# Minibinder substitutions against a DUF1905 domain-containing protein

A phenylalanine on a loop of the target, a DUF1905 domain-containing protein, touched every helix of the 63-residue starting minibinder. The site also included a patch of aromatic side chains on strands, along with several charged loops. All structures and changes in binding described here were computed by a model, and none was measured.

Target sequence: MQLRFTAQLWQWQVRTDSWWFVTVPPDLSDELAELPLPPRGFGSIKVRVTIGSTRWETSVFPSDERKAYVLPVKKAVRAAEGIADGGTVDVMLEPVR

Starting binder: PRPFFPPGFFRRMLEMAAEFAERRREQSGSDDEDFDFDDVMAENSEVARRMYALYRSYVAAQQ

Predicted complex (target, then binder):
């Protein structure tokens, strides 16, 4: 299963940390939530992510505020792909089973 | 049927992760490590275990 979407990076700032995420569109988040996956921690879903030429594994996390999963996009990926703050990215997710 | 997203859970998760990252930097005395969110939330991390316990309490309270 491959999920593809375009999303804008958004920032979360707390204390001295600033992290960047994209929101998995709600319709795709519903598809992810319906997958018959083994229980994992607190509702996160392990995924393999592709943005541009960069591919890595992380998790998507449930966000009550966005009613969707959110995907952290780490600094090394943003630097490697030249993504500006608040930039738009094309994302492909593959749930890891 | 929609996935269960406990109210306030995401914000609490981010705050705990930031507290952990801050403590880690203070203990090391160095700013050479860049703590990404997914590194802090790695499987079996202190933060992940604490968030799991909190999540379970939310589920129990909904019964």
């Amino acid at each position: 299963m491959q999920l593809r979407f375009t999303a804008q990076l958004w920032q979360w700032q707390v204390r001295t940390d600033s992290w960047w995420f994209v929101t998995v569109p709600p319709d795709l988040s519903d598809e992810l939530a319906e997958l018959p996956l083994p229980p994992r921690g607190f509702g996160s879903i392990k995924v393999r992510v592709t943005i541009g030429s960069t591919r890595w594994e992380t998790s998507v996390f449930p966000s009550d505020e966005r009613k969707a999963y959110v995907l952290p996009v780490k600094k090394a990926v943003r630097a490697a792909e030249g993504i500006a703050d608040g930039g738009t990215v094309d994302v492909m997710l593959e749930p890891v089973r | 049927p929609r996935p269960f997203f406990p109210p306030g859970f995401f914000r609490r998760m981010l705050e705990m992760a930031a507290e952990f990252a801050e403590r880690r930097r203070e203990q090391s005395g160095s700013d050479d490590e860049d703590f990404d969110f997914d590194d802090v939330m790695a499987e079996n991390s202190e933060v992940a275990r604490r968030m799991y316990a909190l999540y379970r309490s939310y589920v129990a309270a909904q019964q």

That phenylalanine was target Phe42, and the aromatic patch included target Trp10, Trp12, Trp19, Phe21 and Phe61. Target residues are identified as such throughout, and all others belong to the binder. Each variant was built on the parent, meaning the best design at that point, and compared with it.

1. Ala48→Arg and Tyr52→Arg changed helix 3, where Ala48 had grazed target Phe42 and Tyr52 had rested against target Gly41 and Phe42. Against the parent, predicted binding was equivalent. The arginines made much the same contacts, which suggested that arginine's aliphatic stem could stand in for a ring along this loop.

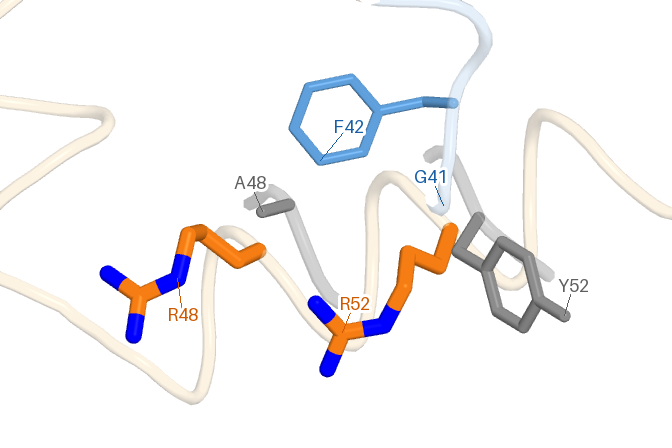
Ala48→Arg and Tyr52→Arg are shown with the old side chains in gray, the new in orange, and target Gly41 and Phe42 in blue. The close-ups each come from a single predicted structure, whose polar contacts are dashed; the text counts only contacts that most of the models share.

2. Phe35→Leu replaced a loop residue whose backbone had hydrogen-bonded to target Trp19. The binder ended up with about the same predicted affinity. Leu35 kept the bond, probably because a main-chain contact had little need of the ring.

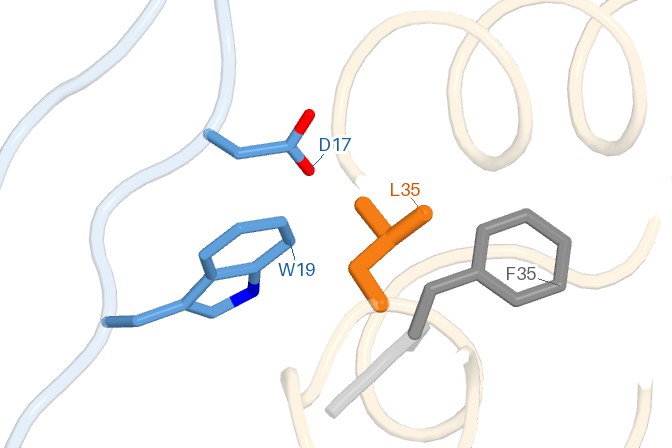
Phe35→Leu is shown with target Asp17 and Trp19.

3. Arg25→Asn in helix 1 was paired with Phe37→Ile in helix 2. Arg25 had hydrogen-bonded to target Thr16 and formed a salt bridge with target Asp17, while Phe37 had sat among target Trp19, Phe21, Phe61 and Pro72. The modeled complex suggested looser binding. In a shifted pose, Asn25 made no lasting contact and Ile37 retained only target Phe61. The lost charge pair, the lost aromatic packing or both could have been responsible.

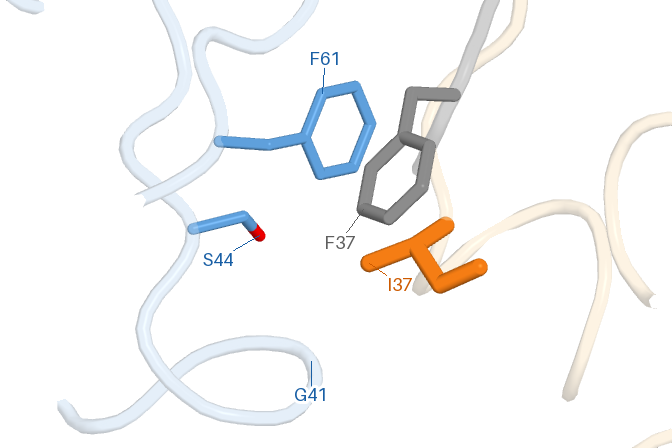
Phe37→Ile is shown with target Gly41, Ser44 and Phe61, with the old binder laid onto the new pose.

4. Pro1→Gln altered the N-terminal residue, which had made no consistent contact with the target. Computed binding was level with the parent's. Gln1 only brushed target Asp30, apparently too lightly to matter.

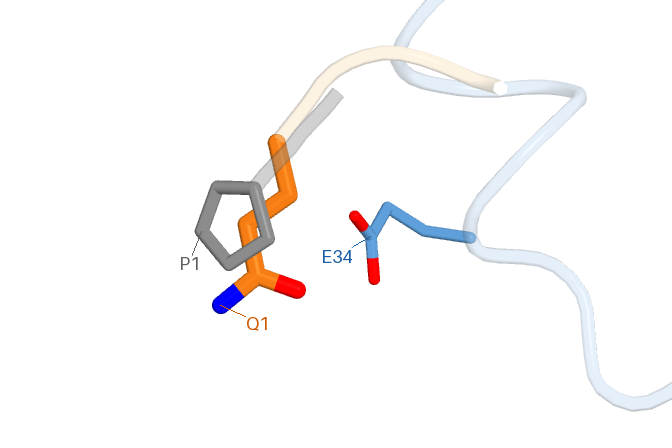
Pro1→Gln is shown with target Glu34.

5. Phe37→Pro removed the helix 2 ring that had lain against target Trp19, Phe21, Phe61 and Pro72. This left a binder predicted to bind less well. It could not be placed reliably on the target, so its contacts were unknown. Proline lacks both an aromatic ring and a backbone NH, and may have disturbed the helix as well as the packing.

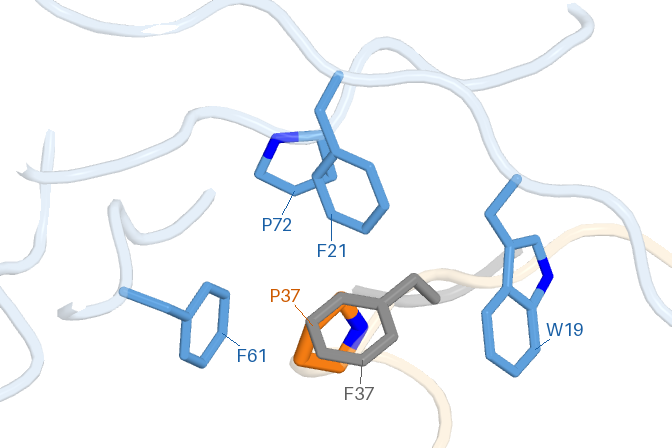
Phe37→Pro is shown with target Trp19, Phe21, Phe61 and Pro72, with the variant laid onto the parent's pose.

6. Leu14→Val in helix 1 came with Tyr52→Arg in helix 3. Leu14 had touched target Trp12, Trp19 and Phe21, and Tyr52 had touched target Gly41 and Phe42. The model indicated essentially unchanged binding. Arg52 kept the tyrosine's partners. Val14 fell short of target Phe21, but Phe10 now reached target Trp12 and Phe21, perhaps compensating for the smaller side chain.

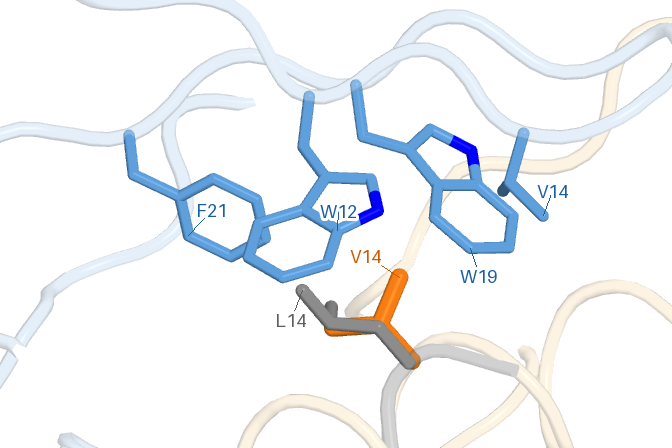
Leu14→Val is shown with target Trp12, Val14, Trp19 and Phe21.

7. Phe10→Trp in helix 1 was combined with Ser30→Arg, at a loop position clear of the target. Phe10 had packed against target Trp10, Ser63 and Val70, with its backbone bonded to target Asp64. Predicted binding was better, and this variant became the parent. The binder's Trp10 kept those contacts and added target Trp12 and Phe21, while Glu43 gained a salt bridge to target Arg40. The broader indole probably covered more of the aromatic patch. Arg30 made no steady contact, although an indirect contribution could not be excluded.

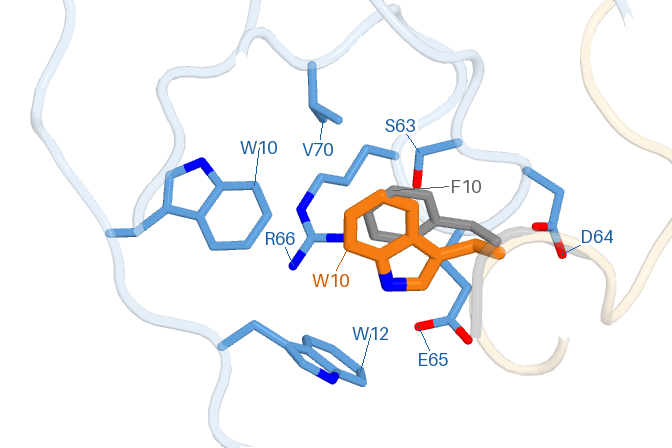
Phe10→Trp is shown with target Trp10, Trp12, Ser63, Asp64 and Val70.

8. Phe35→Leu was made in the new parent, where this loop residue's backbone still bonded to target Trp19. The binder was expected to bind about as well as before. The bond survived, again suggesting that the ring was dispensable. Contacts gained elsewhere, including a salt bridge from Asp39 to target Lys74, brought no evident benefit.

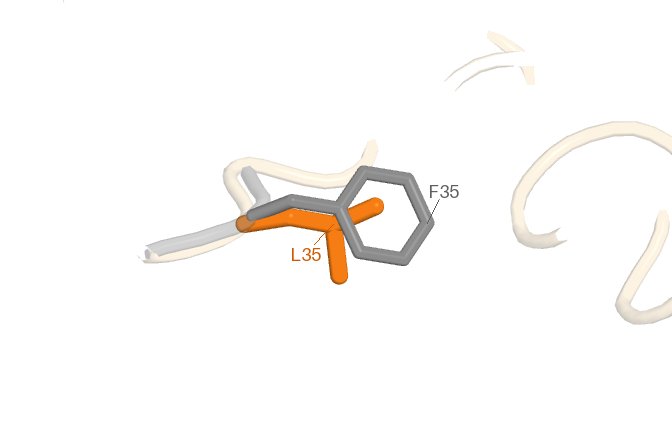
Phe35→Leu is shown with no target residue close enough to draw.

9. Phe4→Tyr in the N-terminal loop accompanied Leu14→His and Glu19→Ala in helix 1. Phe4 had lacked a steady partner, Leu14 had touched target Trp12 and Trp19, and Glu19 had formed a salt bridge with target Arg15. The modeled complex pointed to weaker binding. The pose moved, with Tyr4 hydrogen-bonding to target Asp30 and His14 to target Trp12. However, His14 missed target Trp19, Ala19 lost target Arg15, and Arg11 lost its salt bridge to target Glu65. The new hydrogen bonds seemingly did not repay the lost hydrophobic packing and charge pairs.

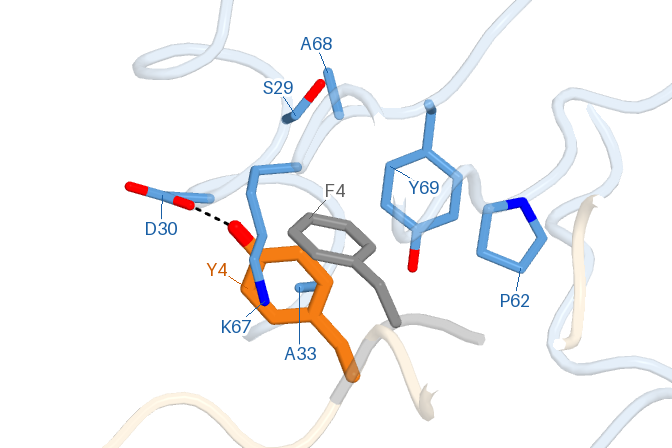
Phe4→Tyr is shown with target Asp30, Ala33, Pro62 and Tyr69.

10. Arg2→Pro in the N-terminal loop was joined by Trp10→Phe and Ala17→Val in helix 1. Arg2 had formed a salt bridge with target Asp30, Trp10 had spanned target Trp10, Trp12 and Phe21, and Ala17 had met target Trp19. Relative to the parent, computed binding was worse. Pro2 lost the salt bridge, Val17 stayed on target Trp19, and Phe10 gained target Phe61 but lost target Trp12 and the backbone bond to target Asp64. The smaller ring was a plausible cause, though it was not tested alone.

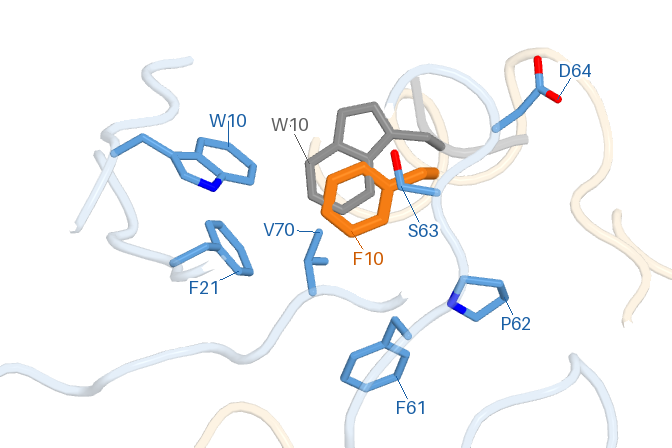
Trp10→Phe is shown with target Trp10, Phe21, Phe61, Ser63 and Asp64.

11. Glu22→Gln neutralized a helix 1 residue that had paired with target Arg15, and Phe37→Leu replaced the helix 2 ring lying among target Trp19, Phe21, Phe61 and Pro72. The binder ended up with far weaker predicted binding. Gln22 only skimmed target Arg15, Thr16 and Asp17, and Leu37 lost target Phe21 and Pro72. The pose shifted, and Trp10 lost its backbone bond to target Asp64. Hydrophobicity alone may have been insufficient at position 37, though the missing salt bridge could also have contributed.

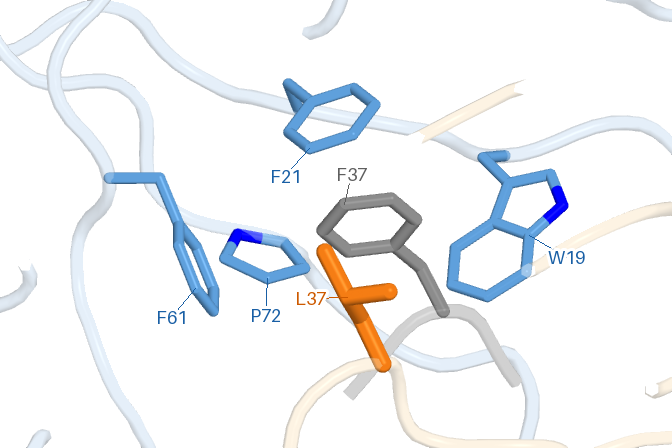
Phe37→Leu is shown with target Trp19, Phe21, Phe61 and Pro72.

12. Arg25→Met in helix 1 was made with Ala48→Val in helix 3. Arg25 had bonded to target Thr16 and Asp17, and Ala48 had scarcely reached target Phe42. The model suggested that the pair loosened binding. Val48 settled against target Phe42, but Met25 merely grazed target Thr16, and the binder's Trp10 lost target Trp10 and Trp12. Methionine offers length without arginine's charge or hydrogen-bond donors, which may explain the result, although valine is also a poor helix former.

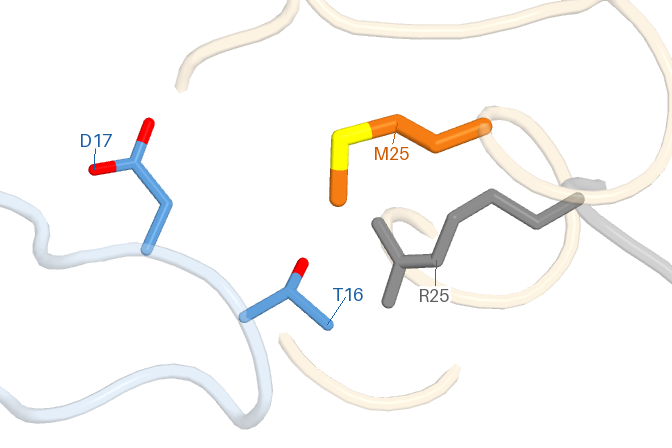
Arg25→Met is shown with target Thr16 and Asp17.

13. Ser57→Ala changed a helix 3 residue that had no regular partner on the target. Predicted binding improved, making this variant the parent. Ala57 also stayed off the target, so the contacts did not explain the gain. Alanine's preference for helices may have steadied the fold.

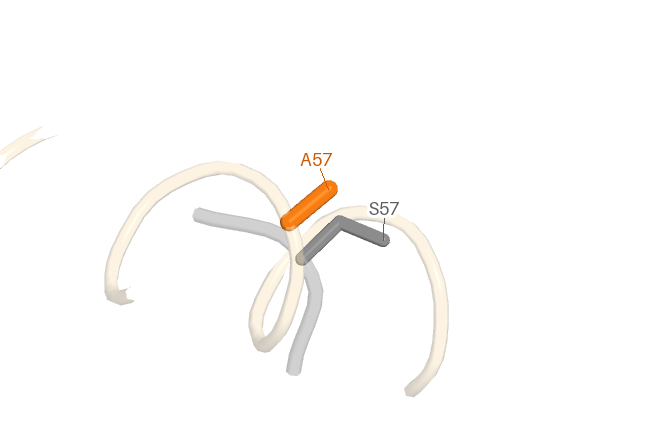
Ser57→Ala is shown with no target residue near enough to draw.

14. Leu14→Val in helix 1, Asn44→Ser in a loop and Ala48→Arg in helix 3 were made together. Leu14 had touched target Trp12, Val14 and Trp19, Asn44 had no steady contact, and Ala48 had brushed target Phe42. The binder came out with stronger predicted binding and became the parent. Its Val14 touched only target Trp12, Ser44 remained free, and Arg48 lay against target Phe42. Asp38 also gained a salt bridge to target Lys74. These new contacts may have helped, but the cause was unclear, since Val14 and Arg48 had each appeared in a neutral variant.

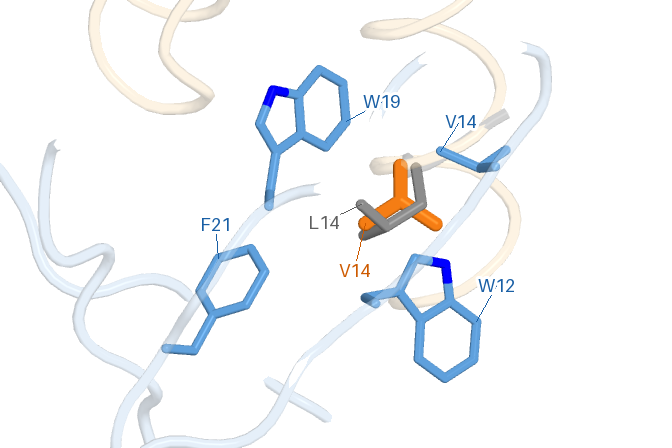
Leu14→Val is shown with target Trp12, Val14, Trp19 and Phe21.

15. Pro1→Gln changed the unengaged N-terminus, and Tyr52→Arg replaced a helix 3 ring that now rested on target Arg40 and Gly41. The modeled complex suggested no real change in binding. Gln1 found no partner and Arg52 kept only target Gly41, so both positions again appeared tolerant.

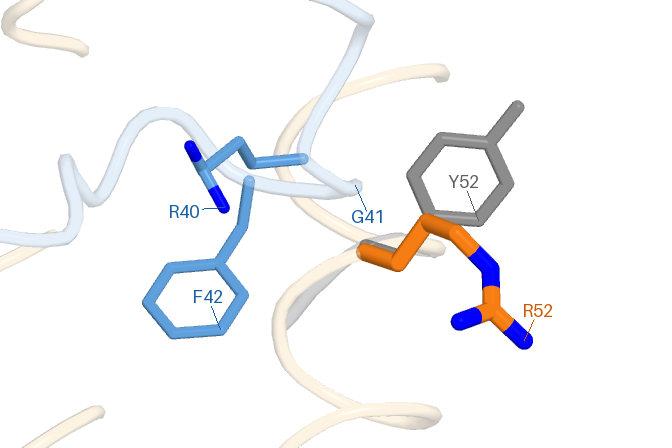
Tyr52→Arg is shown with target Arg40, Gly41 and Phe42.

16. Arg2→Pro and Phe4→Pro altered the N-terminal loop. Arg2 had touched target Ala33 and hydrogen-bonded to its backbone, whereas Phe4 had no lasting contact. Computed binding was better than the parent's, and both substitutions were carried forward. Pro2 left the target, Pro4 took over the packing against target Ala33, and Trp10 added target Glu65. Because several contacts elsewhere were lost, the gain may instead have come from prolines stiffening the loop in a suitable shape.

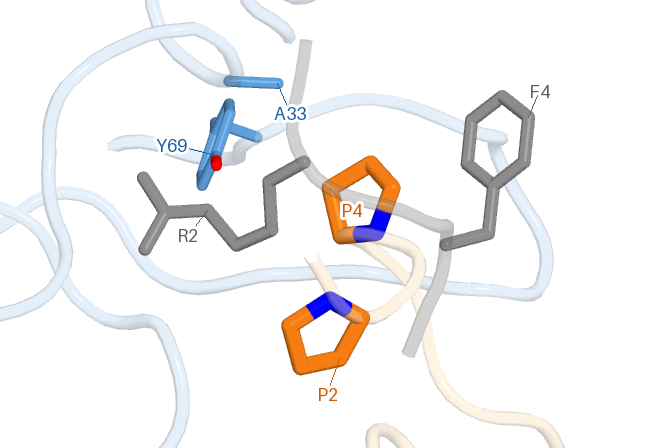
Arg2→Pro and Phe4→Pro are shown with target Ala33 and Tyr69, with the old binder laid onto the new pose.

17. Phe35→Leu, at the loop position bonded to target Trp19, was paired with Met41→Val in helix 2, where methionine had contacted target Phe42 and Phe61. The binder ended up with lower predicted affinity. Both new residues kept those partners, but Met13 lost target Phe42 and Tyr55 lost target Leu37. Since Leu35 alone had been neutral in earlier parents, Val41 was the likelier cause. A short, branched side chain may have fitted the rings less closely than flexible methionine.

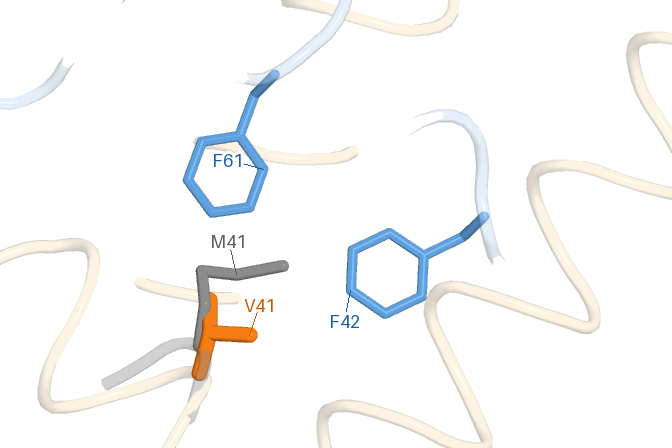
Met41→Val is shown with target Phe42 and Phe61.

18. Trp10→Phe in helix 1 came with Met51→Ile in helix 3. Trp10 had contacted target Trp10, Trp12, Phe21, Ser63, Glu65 and Val70, and Met51 had leaned on target Phe42. The model indicated looser binding. Ile51 kept its partner, while Phe10 gained target Phe61 but lost target Trp10, target Glu65 and the backbone bond to target Asp64. Phe5 also lost part of its packing. This fitted a preference for the larger indole, although isoleucine may have shared the cost.

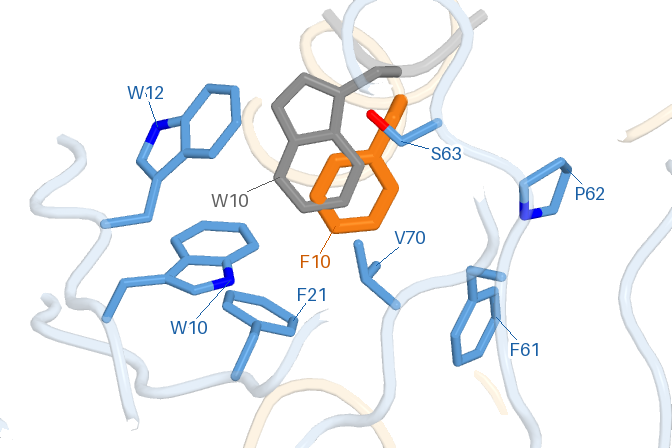
Trp10→Phe is shown with target Trp10, Trp12, Phe21, Phe61 and Val70.

19. Pro6→Val replaced an N-terminal loop residue that had only glancing contact with target Asp64. Against the parent, predicted binding was far worse. Val6 touched target Asp64 just as lightly, but Phe9 and Trp10 lost their backbone bonds to it, and Phe5 lost target Tyr69. Proline's constrained backbone had probably positioned the start of helix 1, where free NH groups can meet a carboxylate.

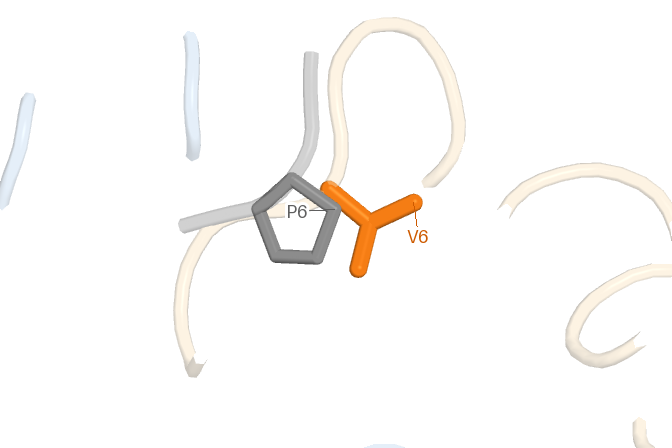
Pro6→Val is shown with no target residue close enough to draw.

The best design overall was variant 16, which carried Arg2→Pro, Phe4→Pro, Phe10→Trp, Leu14→Val, Ser30→Arg, Asn44→Ser, Ala48→Arg and Ser57→Ala. Its predicted binding was far better than that of the starting binder, and its interface was modeled with confidence.

Final binder: PPPPFPPGFWRRMVEMAAEFAERRREQSGRDDEDFDFDDVMAESSEVRRRMYALYRAYVAAQQ

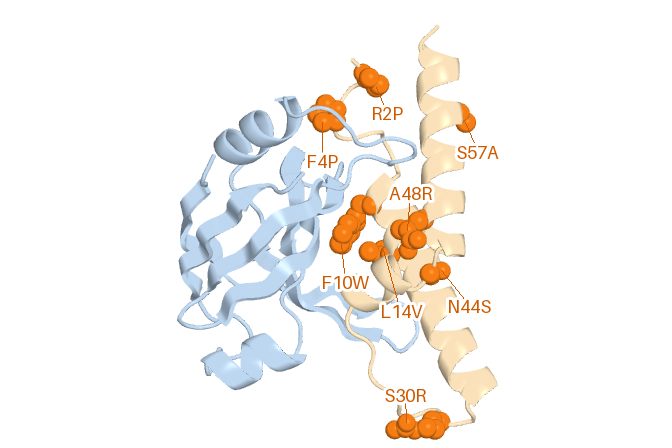
The whole final complex is shown with the target in pale blue, the binder in pale orange, and side chains that differ from the start as orange spheres.

The predictions favored aromatic anchors on the target's aromatic patch: tryptophan at position 10, against target Trp10, Trp12 and Phe21, and phenylalanine at position 37, against target Trp19, Phe21, Phe61 and Pro72. They also favored flexible Met41 against target Phe42 and Phe61. Matching charges accompanied this packing, with Glu19 and Glu22 facing target Arg15, and Arg25 facing target Asp17. Most of these preferences were inferred from combined substitutions.

Residues with little or no direct contact also mattered. The predictions favored Ala57 in helix 3 and a proline-rich N-terminal loop, especially Pro6, with the start of helix 1 hydrogen-bonded to target Asp64. They tolerated Gln1, Val14, Leu35 and Arg52. They argued against valine at position 6 or 41, a nonaromatic residue at 37, a smaller ring at 10, and removal of the helix 1 charges facing target Arg15 and Asp17.